# Mutating an antibody Fv against a Rhodococcus LGFP repeat-containing protein

Target sequence: MSVEGAVNSSETYAGLEVFECQFERFALEHPWIGRRTGDLMLAPRGGGLLEFQHATVFALPDGGAHEVHGEILAWYLAHGGPSGTLGYPLSNEKRTPTGHGRYNSFEGGTVGWLPGVGAFLMG

Starting Fv: VH: QVQLVQSGAEVKKPGASVKVSCKAFGYTFTSYYMHWVRQAPGQGLEWVGWIYPGNGDTNYAQKFQGRVTMTRDTSISTAYMELSRLRSDDTAVYYCARFPAGPDSNGIWGQGTMVTVSS VL: DIQMTQSPSSVSASVGDRVTIACRASESVENYLNWYQQRPGKAPQLLIYAADNLESGVPSRFSGSGSGTDFTLTINSLQPEDFATYYCQQLFSDSHTFGGGTKLEIK

Here is the predicted structure of the unmutated complex.
């Protein structure tokens, strides 16, 4: 008889269930991202991510869930994603004040997007 | 080695068309916008338009609407710019380029293609 | 299309001088403005991106400033190799228009 699963499995399942619930709620609030396309994945620093048809959603424990999509997502993943110098997203994708561009804020900086430029590190 | 290599010089008569090629090396061609810029002899730089090779989307300067067509062949990592109904003031060096906007971007220009339009 | 106006169209200066080149946009381009140097017979080369960021390998005597509609390129202590034409370019709108250029001649 093993209790190993009771301590580690309960904490792991509780953490996974919290992320599952958090990401499912995020998807309900943002129906444009579509249906999930994979399993919940654990990521550095105890975080998680979940892929959807039109975005990937990321969260730290006790942090908010935020989506990244399109060319910014491609750029972000190519530069290490949550394991890279940017760390986790701190915002959903936003429009610049004039509406000409897009950006996501991250722990380590901001990734922007402009027509004719594509995604790039802003600072 | 990121590099853009353009086709050779062209001599055309007014009313003809010209198609300039730009072959990309050393990077993922479909992931970066490609721009075309021209420069008439002794004159400044003039933006012609861009193409996004990943999906073929284009945007042209108003001055060139209806006369320019930008295409690409992703199988050979090559962008094309075709300018029709040529006139003498289309005589210029035509460049393909990538434009940087941040610290991790690499700007690169092709060597230029001289297009001469004369009667 | 956003119109970019450079001034002056040409300038003569001596080695060691401080030279300032202005670029004005017809509407705000925020900080999405690049500066290029073009030597005769060569393709342009990037000097400054995002208004005030020096491209890798560009000498520190070059600097950029401004935001919105008014931008400046400054060359401190002009060198003989700085003979060139300088262009600003906005990347804010879908059309990535250039200024008319400033030709720098050394007396």
């Amino acid at each position: 008889m093993s209790v190993e699963g009771a301590v580690n499995s309960s904490e792991t399942y509780a953490g996974l269930e919290v992320f599952e619930c958090q990401f499912e709620r995020f998807a309900l609030e943002h129906p444009w991202i579509g249906r999930r396309t994979g399993d919940l994945m654990l990521a550095p620093r105890g975080g998680g991510l979940l892929e959807f048809q039109h975005a990937t959603v990321f969260a730290l424990p006790d942090g908010g869930a935020h989506e990244v999509h399109g060319e910014i997502l491609a750029w972000y993943l190519a530069h290490g994603g949550p394991s890279g110098t940017l760390g986790y997203p701190l915002s959903n994708e936003k429009r610049t004040p004039t509406g000409h561009g897009r950006y996501n804020s991250f722990e380590g900086g901001t990734v922007g997007w402009l027509p004719g430029v594509g995604a790039f590190l802003m600072g | 080695q990121v590099q853009l290599v353009q086709s050779g010089a062209e001599v055309k008569k007014p009313g003809a068309s010209v198609k300039v090629s730009c072959k990309a090396f050393g990077y993922t061609f479909t992931s970066y916008y490609m721009h075309w810029v021209r420069q008439a002899p002794g004159q400044g730089l003039e933006w012609v338009g861009w193409i996004y090779p990943g999906n073929g989307d284009t945007n042209y300067a108003q001055k060139f609407q209806g006369r320019v067509t930008m295409t690409r062949d992703t199988s050979i990592s090559t962008a094309y710019m075709e300018l029709s109904r040529l006139r003498s003031d289309d005589t210029a060096v035509y460049y393909c380029a990538r434009f940087p906007a941040g610290p991790d971007s690499n700007g690169i220009w092709g060597q230029g293609t001289m297009v001469t339009v004369s009667s | 299309d956003i119109q970019m106006t450079q001034s002056p169209s040409s300038v003569s200066a001596s080695v060691g001088d401080r030279v300032t080149i202005a670029c004005r946009a017809s509407e705000s381009v925020e900080n999405y403005l690049n500066w290029y140097q073009q030597r005769p017979g060569k393709a342009p080369q990037l000097l400054i991106y995002a208004a005030d960021n020096l491209e890798s390998g560009v000498p520190s005597r070059f600097s950029g400033s401004g935001s919105g509609t008014d931008f400046t390129l400054t060359i401190n202590s002009l060198q003989p190799e700085d003979f060139a034409t300088y262009y600003c370019q906005q990347l804010f709108s879908d059309s990535h228009t250039f200024g008319g250029g400033t030709k720098l001649e050394i007396k």

Residues prefixed H: or L: belong to the binder's heavy or light chain, and unprefixed residues belong to the target. Numbering is sequential along each chain. All structures and binding changes described here are computed, and none is confirmed by measurement.

The site on this LGFP repeat-containing protein centres on two strand segments, one containing L114 and the other running from V117 to M122, joined by a turn at P115 and G116. The heavy chain meets the turn and the second strand and reaches the helical residues E71 and W75. The light chain contacts the turn, L114, V117 and F120, as well as a loop bearing T98 and H100.

Each step mutates the reference, meaning the best design so far, which begins as the starting Fv.

## 1. H:A101→S/H:P103→S/L:N53→T

The H:A101→S/H:P103→S/L:N53→T variant shows reduced predicted binding. In the reference's CDR-H3, H:A101 rests against V117 and F120, and H:P103 against L121, while L:N53 in CDR-L2 has no stable contact. The variant cannot be placed reliably on the target, so its contacts are unknown. Polar serines may suit those hydrophobic partners poorly, but no single mutation can be blamed. The reference stays.

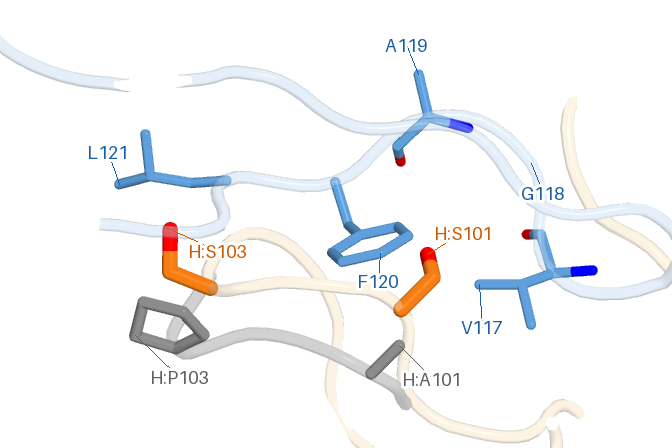
H:A101→S/H:P103→S overlaid on the reference pose, with old side chains gray, new ones orange, and target residues including V117, F120 and L121 blue. The close-ups each come from a single predicted structure, whose polar contacts are dashed; a bond that most other predictions lack is treated as absent in the text.

## 2. H:Y33→L

On this prediction, H:Y33→L would make binding weaker. The CDR-H1 tyrosine lies across G116, V117 and G118, where the glycines leave the backbone accessible to a flat ring. Branched leucine probably covers that surface less well, although the variant yields no trustworthy pose to check. Tyrosine stays.

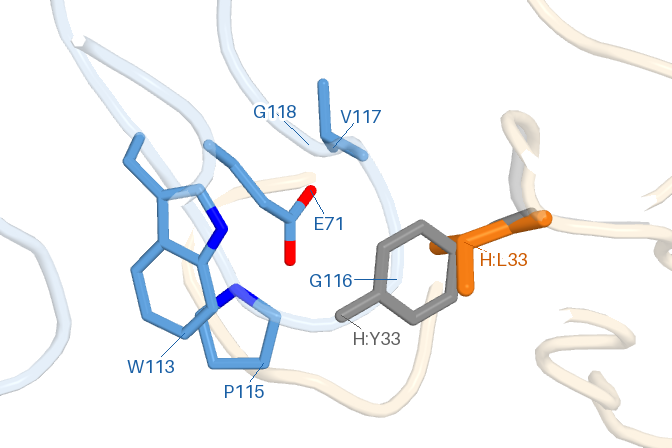
H:Y33→L overlaid on the reference pose, near E71, G116, V117 and G118.

## 3. L:Y32→F

With L:Y32→F, the binder is expected to bind about as before. Either ring at this CDR-L1 position contacts L114 and F120, suggesting that the hydroxyl is unnecessary for that packing. Elsewhere, H:D104 loses its hydrogen bond to the L121 backbone. The reference is unchanged.

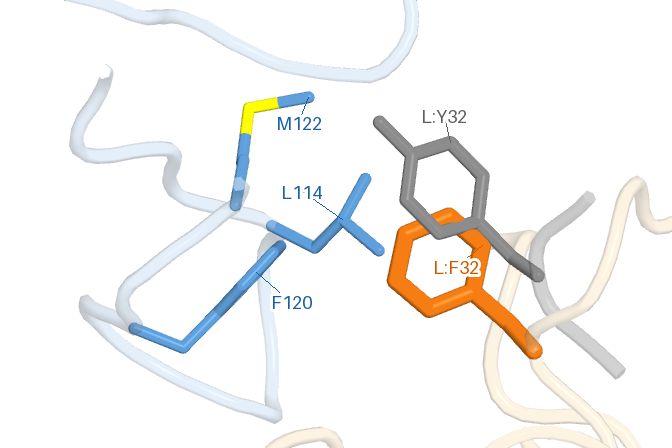
L:Y32→F beside L114, F120 and M122.

## 4. H:H35→F

The H:H35→F variant, set against the reference, is a weaker binder in the prediction. This CDR-H1 histidine touches G116 and hydrogen-bonds to its backbone. Phenylalanine is bulkier and its side chain cannot make that bond, a plausible explanation, though the variant's position on the target is uncertain. Histidine stays.

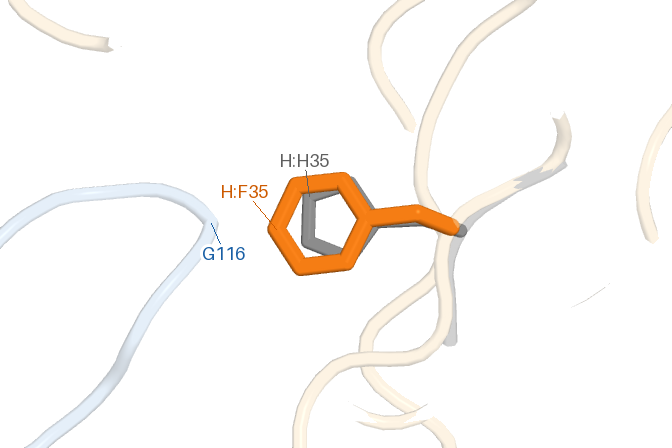
H:H35→F overlaid on the reference pose, beside G116.

## 5. H:A101→L/L:S28→N/L:F92→I

Once H:A101→L/L:S28→N/L:F92→I is introduced, predicted binding becomes tighter. H:L101 presents a larger hydrophobic side chain to alanine's partners, V117 and F120. L:I92 in CDR-L3 keeps phenylalanine's contacts with T98 and H100, and L:N28 in CDR-L1 grazes T98, where serine had no lasting contact.

Other residues adjust: L:E30 now meets T98, and H:D104 gains a hydrogen bond to H79 while losing its packing against W75 and its bond to the L121 backbone. Fuller hydrophobic coverage may help, but the gain belongs to the three mutations together. This variant becomes the reference.

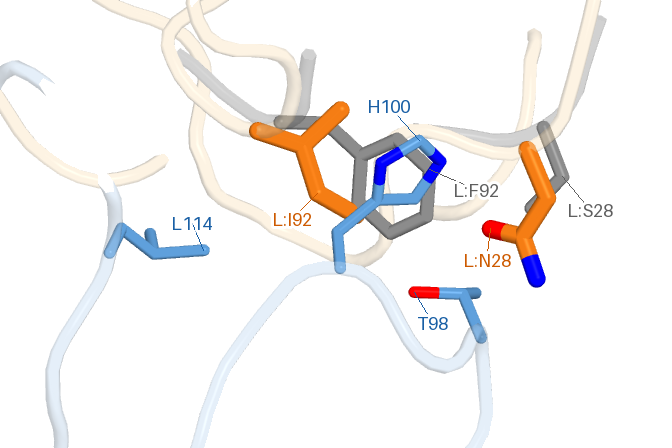
L:F92→I/L:S28→N with T98, H100 and L114.

## 6. H:L101→V

The H:L101→V variant shows essentially unchanged binding in the prediction. Valine still reaches V117 and F120, so this patch appears to accept either aliphatic side chain. H:D104 loses its hydrogen bond to H79 at no evident cost. The reference keeps leucine.

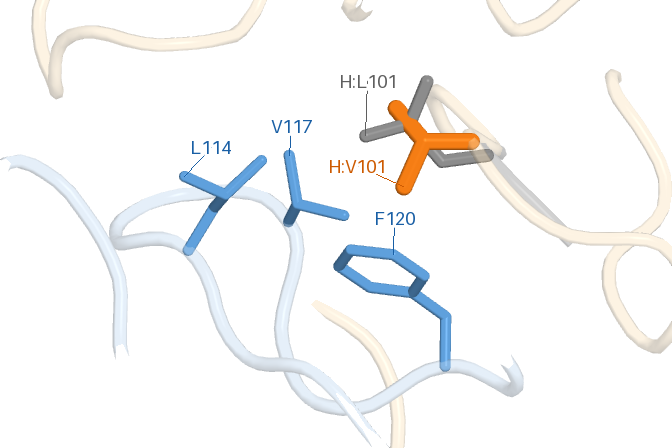
H:L101→V near L114, V117 and F120.

## 7. H:D104→Q

On this prediction, H:D104→Q would make little difference to binding. Aspartate and glutamine both hydrogen-bond to H79 from CDR-H3. Since glutamine is neutral, the negative charge seems dispensable in this setting. Aspartate is retained.

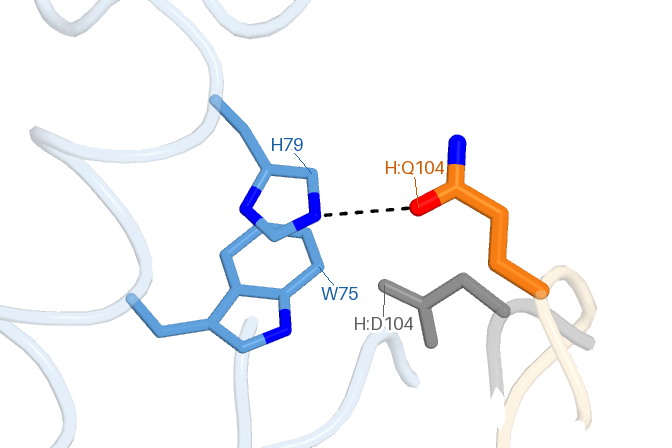
H:D104→Q beside W75 and H79.

## 8. H:P103→Y

With H:P103→Y, the modelled binder holds the target much as before. Proline only brushes L121 in the current reference, whereas tyrosine settles against it. The extra contact brings no clear benefit, perhaps because it comes at the expense of proline's restraint on the loop. The mutation is not kept.

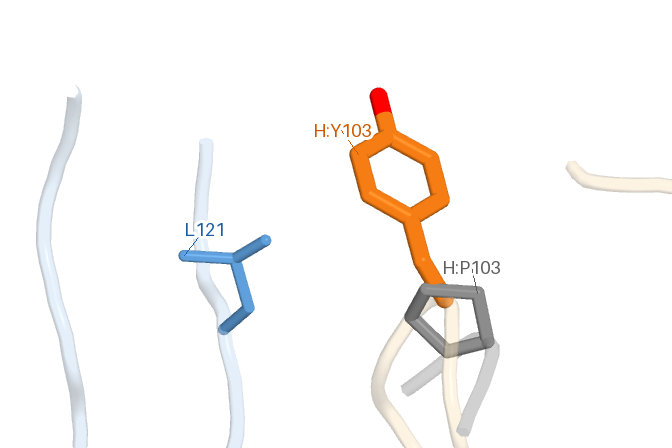
H:P103→Y beside L121.

## 9. H:Y52→T/H:F99→Y/L:L91→F

The H:Y52→T/H:F99→Y/L:L91→F variant, set against the reference, is predicted to be a roughly equivalent binder. Shortening H:Y52 in CDR-H2 removes its contact with E71. In CDR-H3, H:Y99 presses on V117, which phenylalanine only skimmed. In CDR-L3, L:F91 keeps leucine's contact with V117 and extends to L114 and F120.

New hydrogen bonds also link the H:L101 backbone to W75 and the L121 backbone, and L:E30 to T96. Gains and losses may cancel, but the combined change cannot separate them. The reference stays.

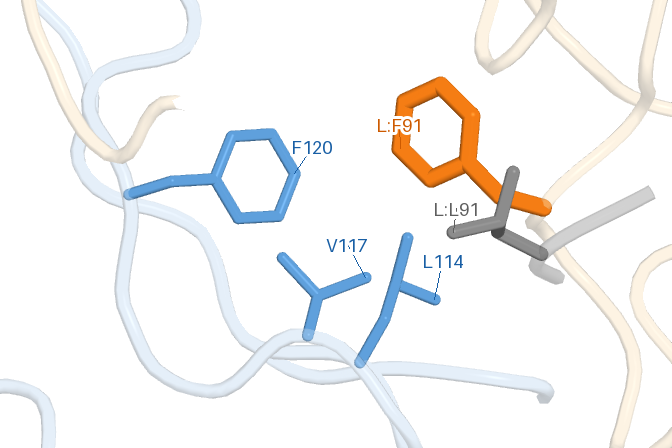
L:L91→F with L114, V117 and F120.

## 10. L:Y32→F

Once L:Y32→F is introduced into the current reference, predicted binding becomes far tighter. The ring keeps L114 and F120 and now also reaches M122. Nearby, L:E30 gains a hydrogen bond to T96 and packing against P97. Removing the hydroxyl plausibly lets the ring sit more snugly in this nonpolar patch.

The same mutation is neutral in step 3, and the two backgrounds differ only by the mutations of step 5. Its benefit therefore appears to depend on one or more of them, so a neutral mutation can deserve another test after its surroundings change. This variant becomes the reference.

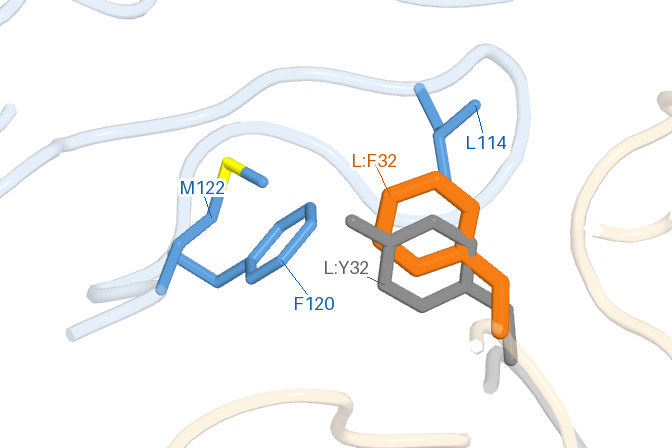
L:Y32→F with L114, F120 and M122.

## 11. L:L91→K

The L:L91→K variant shows greatly reduced predicted binding. Lysine contacts V117 just as leucine does, so the contacts alone do not explain the drop. A likely cost is bringing a charged amino group out of water and next to a hydrophobic surface. Leucine stays.

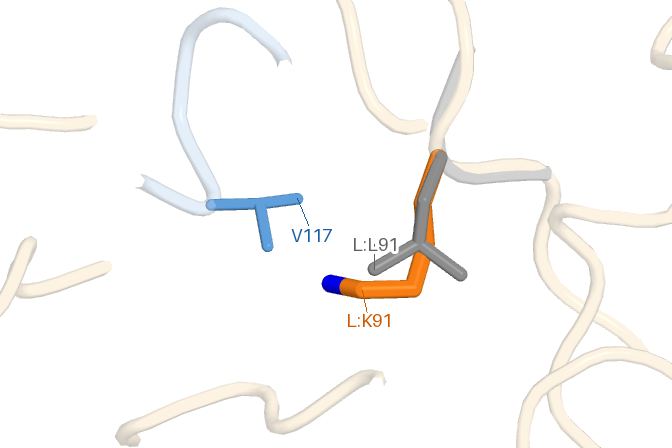
L:L91→K beside V117.

## 12. H:P100→A

On this prediction, H:P100→A would make binding stronger. Neither residue at this CDR-H3 position makes a persistent contact with the target. Further along the loop, H:D104 gains packing against F120, while in CDR-L3, L:D94 and L:H96 lose their packing against P115 and G116, respectively.

These shifts do not clearly account for the gain. Releasing proline's backbone constraint may let CDR-H3 adopt a better-fitting shape. The variant becomes the reference.

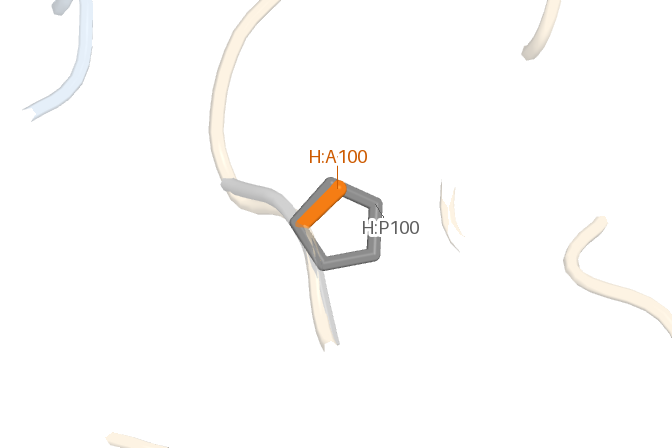
H:P100→A, with no target residue close enough to be drawn.

## 13. L:L91→P

With L:L91→P, the binder is expected to bind far less avidly. Leucine's packing against V117 gives way to glancing contacts with L114, P115 and V117. H:L101 picks up L114 and L:H96 regains G116, but H:D104 loses F120. Proline probably fills the space poorly and may distort CDR-L3, so being nonpolar seems insufficient here. The reference keeps leucine.

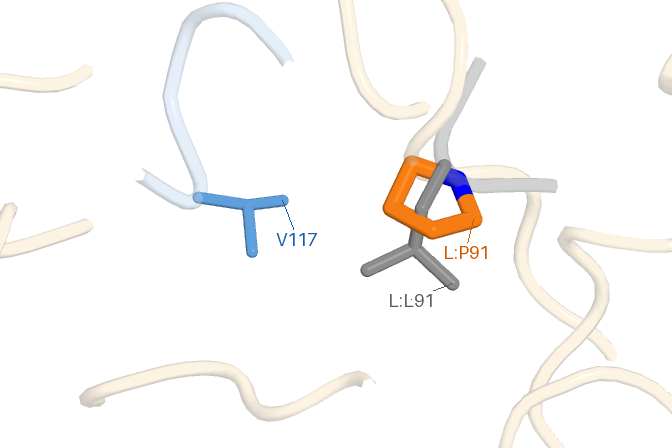
L:L91→P beside V117.

## 14. L:F32→T

The L:F32→T variant, set against the reference, is computed to be a weaker binder. Phenylalanine here spans T96, L114, F120 and M122, while threonine reaches only L114. L:E30 also loses P97, and H:D104 loses both F120 and the hydrogen bond it makes to the L121 backbone in this reference. A small polar side chain seems unable to cover so broad a patch. Phenylalanine stays.

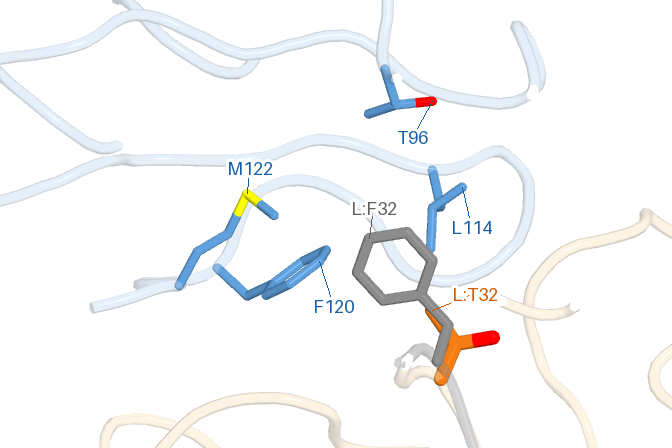
L:F32→T with T96, L114, F120 and M122.

## 15. H:Y33→N

Once H:Y33→N is introduced, predicted binding becomes weaker. In this reference, tyrosine covers G116, V117 and G118 and hydrogen-bonds to E71. Asparagine contacts only G116, forming a hydrogen bond to its backbone. H:H35 stops packing against G116, while H:D104 gains packing against L121. Taken with the leucine in step 2, this suggests that neither a smaller hydrophobe nor a new hydrogen bond replaces the tyrosine's broad ring and reach. The mutation is not kept.

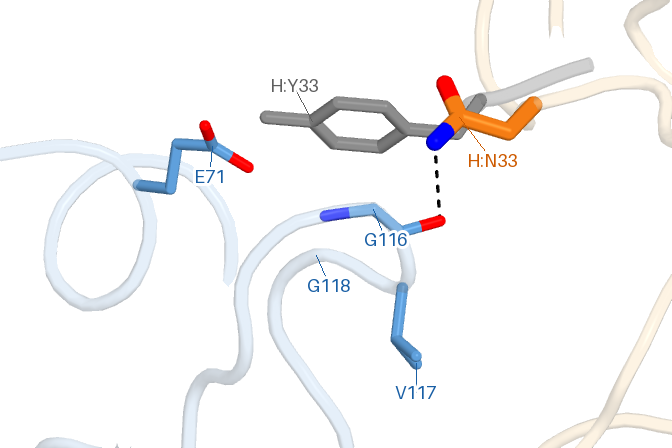
H:Y33→N with E71, G116, V117 and G118.

## The final design

The best design is the reference from step 12, carrying H:P100→A/H:A101→L/L:S28→N/L:Y32→F/L:F92→I. It is predicted to bind far better than the starting Fv, and its interface is modelled with confidence.

Final Fv: VH: QVQLVQSGAEVKKPGASVKVSCKAFGYTFTSYYMHWVRQAPGQGLEWVGWIYPGNGDTNYAQKFQGRVTMTRDTSISTAYMELSRLRSDDTAVYYCARFALGPDSNGIWGQGTMVTVSS VL: DIQMTQSPSSVSASVGDRVTIACRASENVENFLNWYQQRPGKAPQLLIYAADNLESGVPSRFSGSGSGTDFTLTINSLQPEDFATYYCQQLISDSHTFGGGTKLEIK

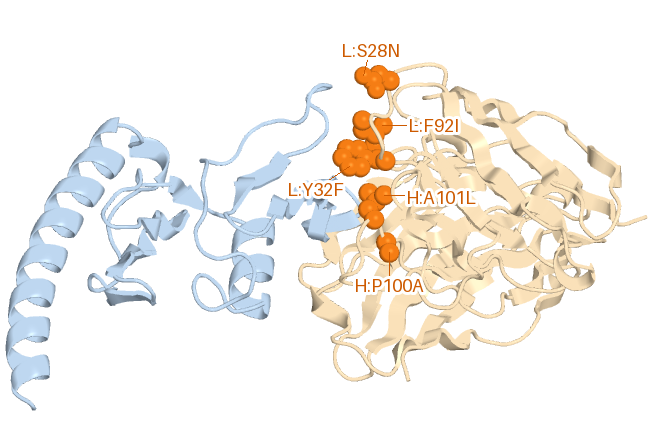
The final complex, with the target pale blue, the binder pale orange, and side chains that differ from the start shown as orange spheres.

## What this target wants from a binder

The predictions favor hydrophobic coverage of L114, V117, F120 and M122. Position L:32 calls for an aromatic ring, preferably phenylalanine when the mutations of step 5 are present. H:101 accepts leucine or valine. L:91 suits a sizeable nonpolar side chain such as leucine, with phenylalanine tolerated in the one combination tested.

Around the G116 turn, they favor tyrosine at H:33 and a hydrogen-bonding histidine at H:35, alongside H:W50, which is never varied. The loop from T96 to H100 is met by hydrogen bonds from L:E30 and packing from L:N28 and L:I92, although their separate contributions are untested. In CDR-H3, alanine is preferred to proline at H:100, apparently for indirect reasons, while H:103 tolerates tyrosine and H:104 glutamine.

The predictions argue most strongly against lysine or proline at L:91. They also disfavor shrinking the rings at H:33 or L:32, placing phenylalanine at H:35, and combining serines at H:101 and H:103 with L:N53→T.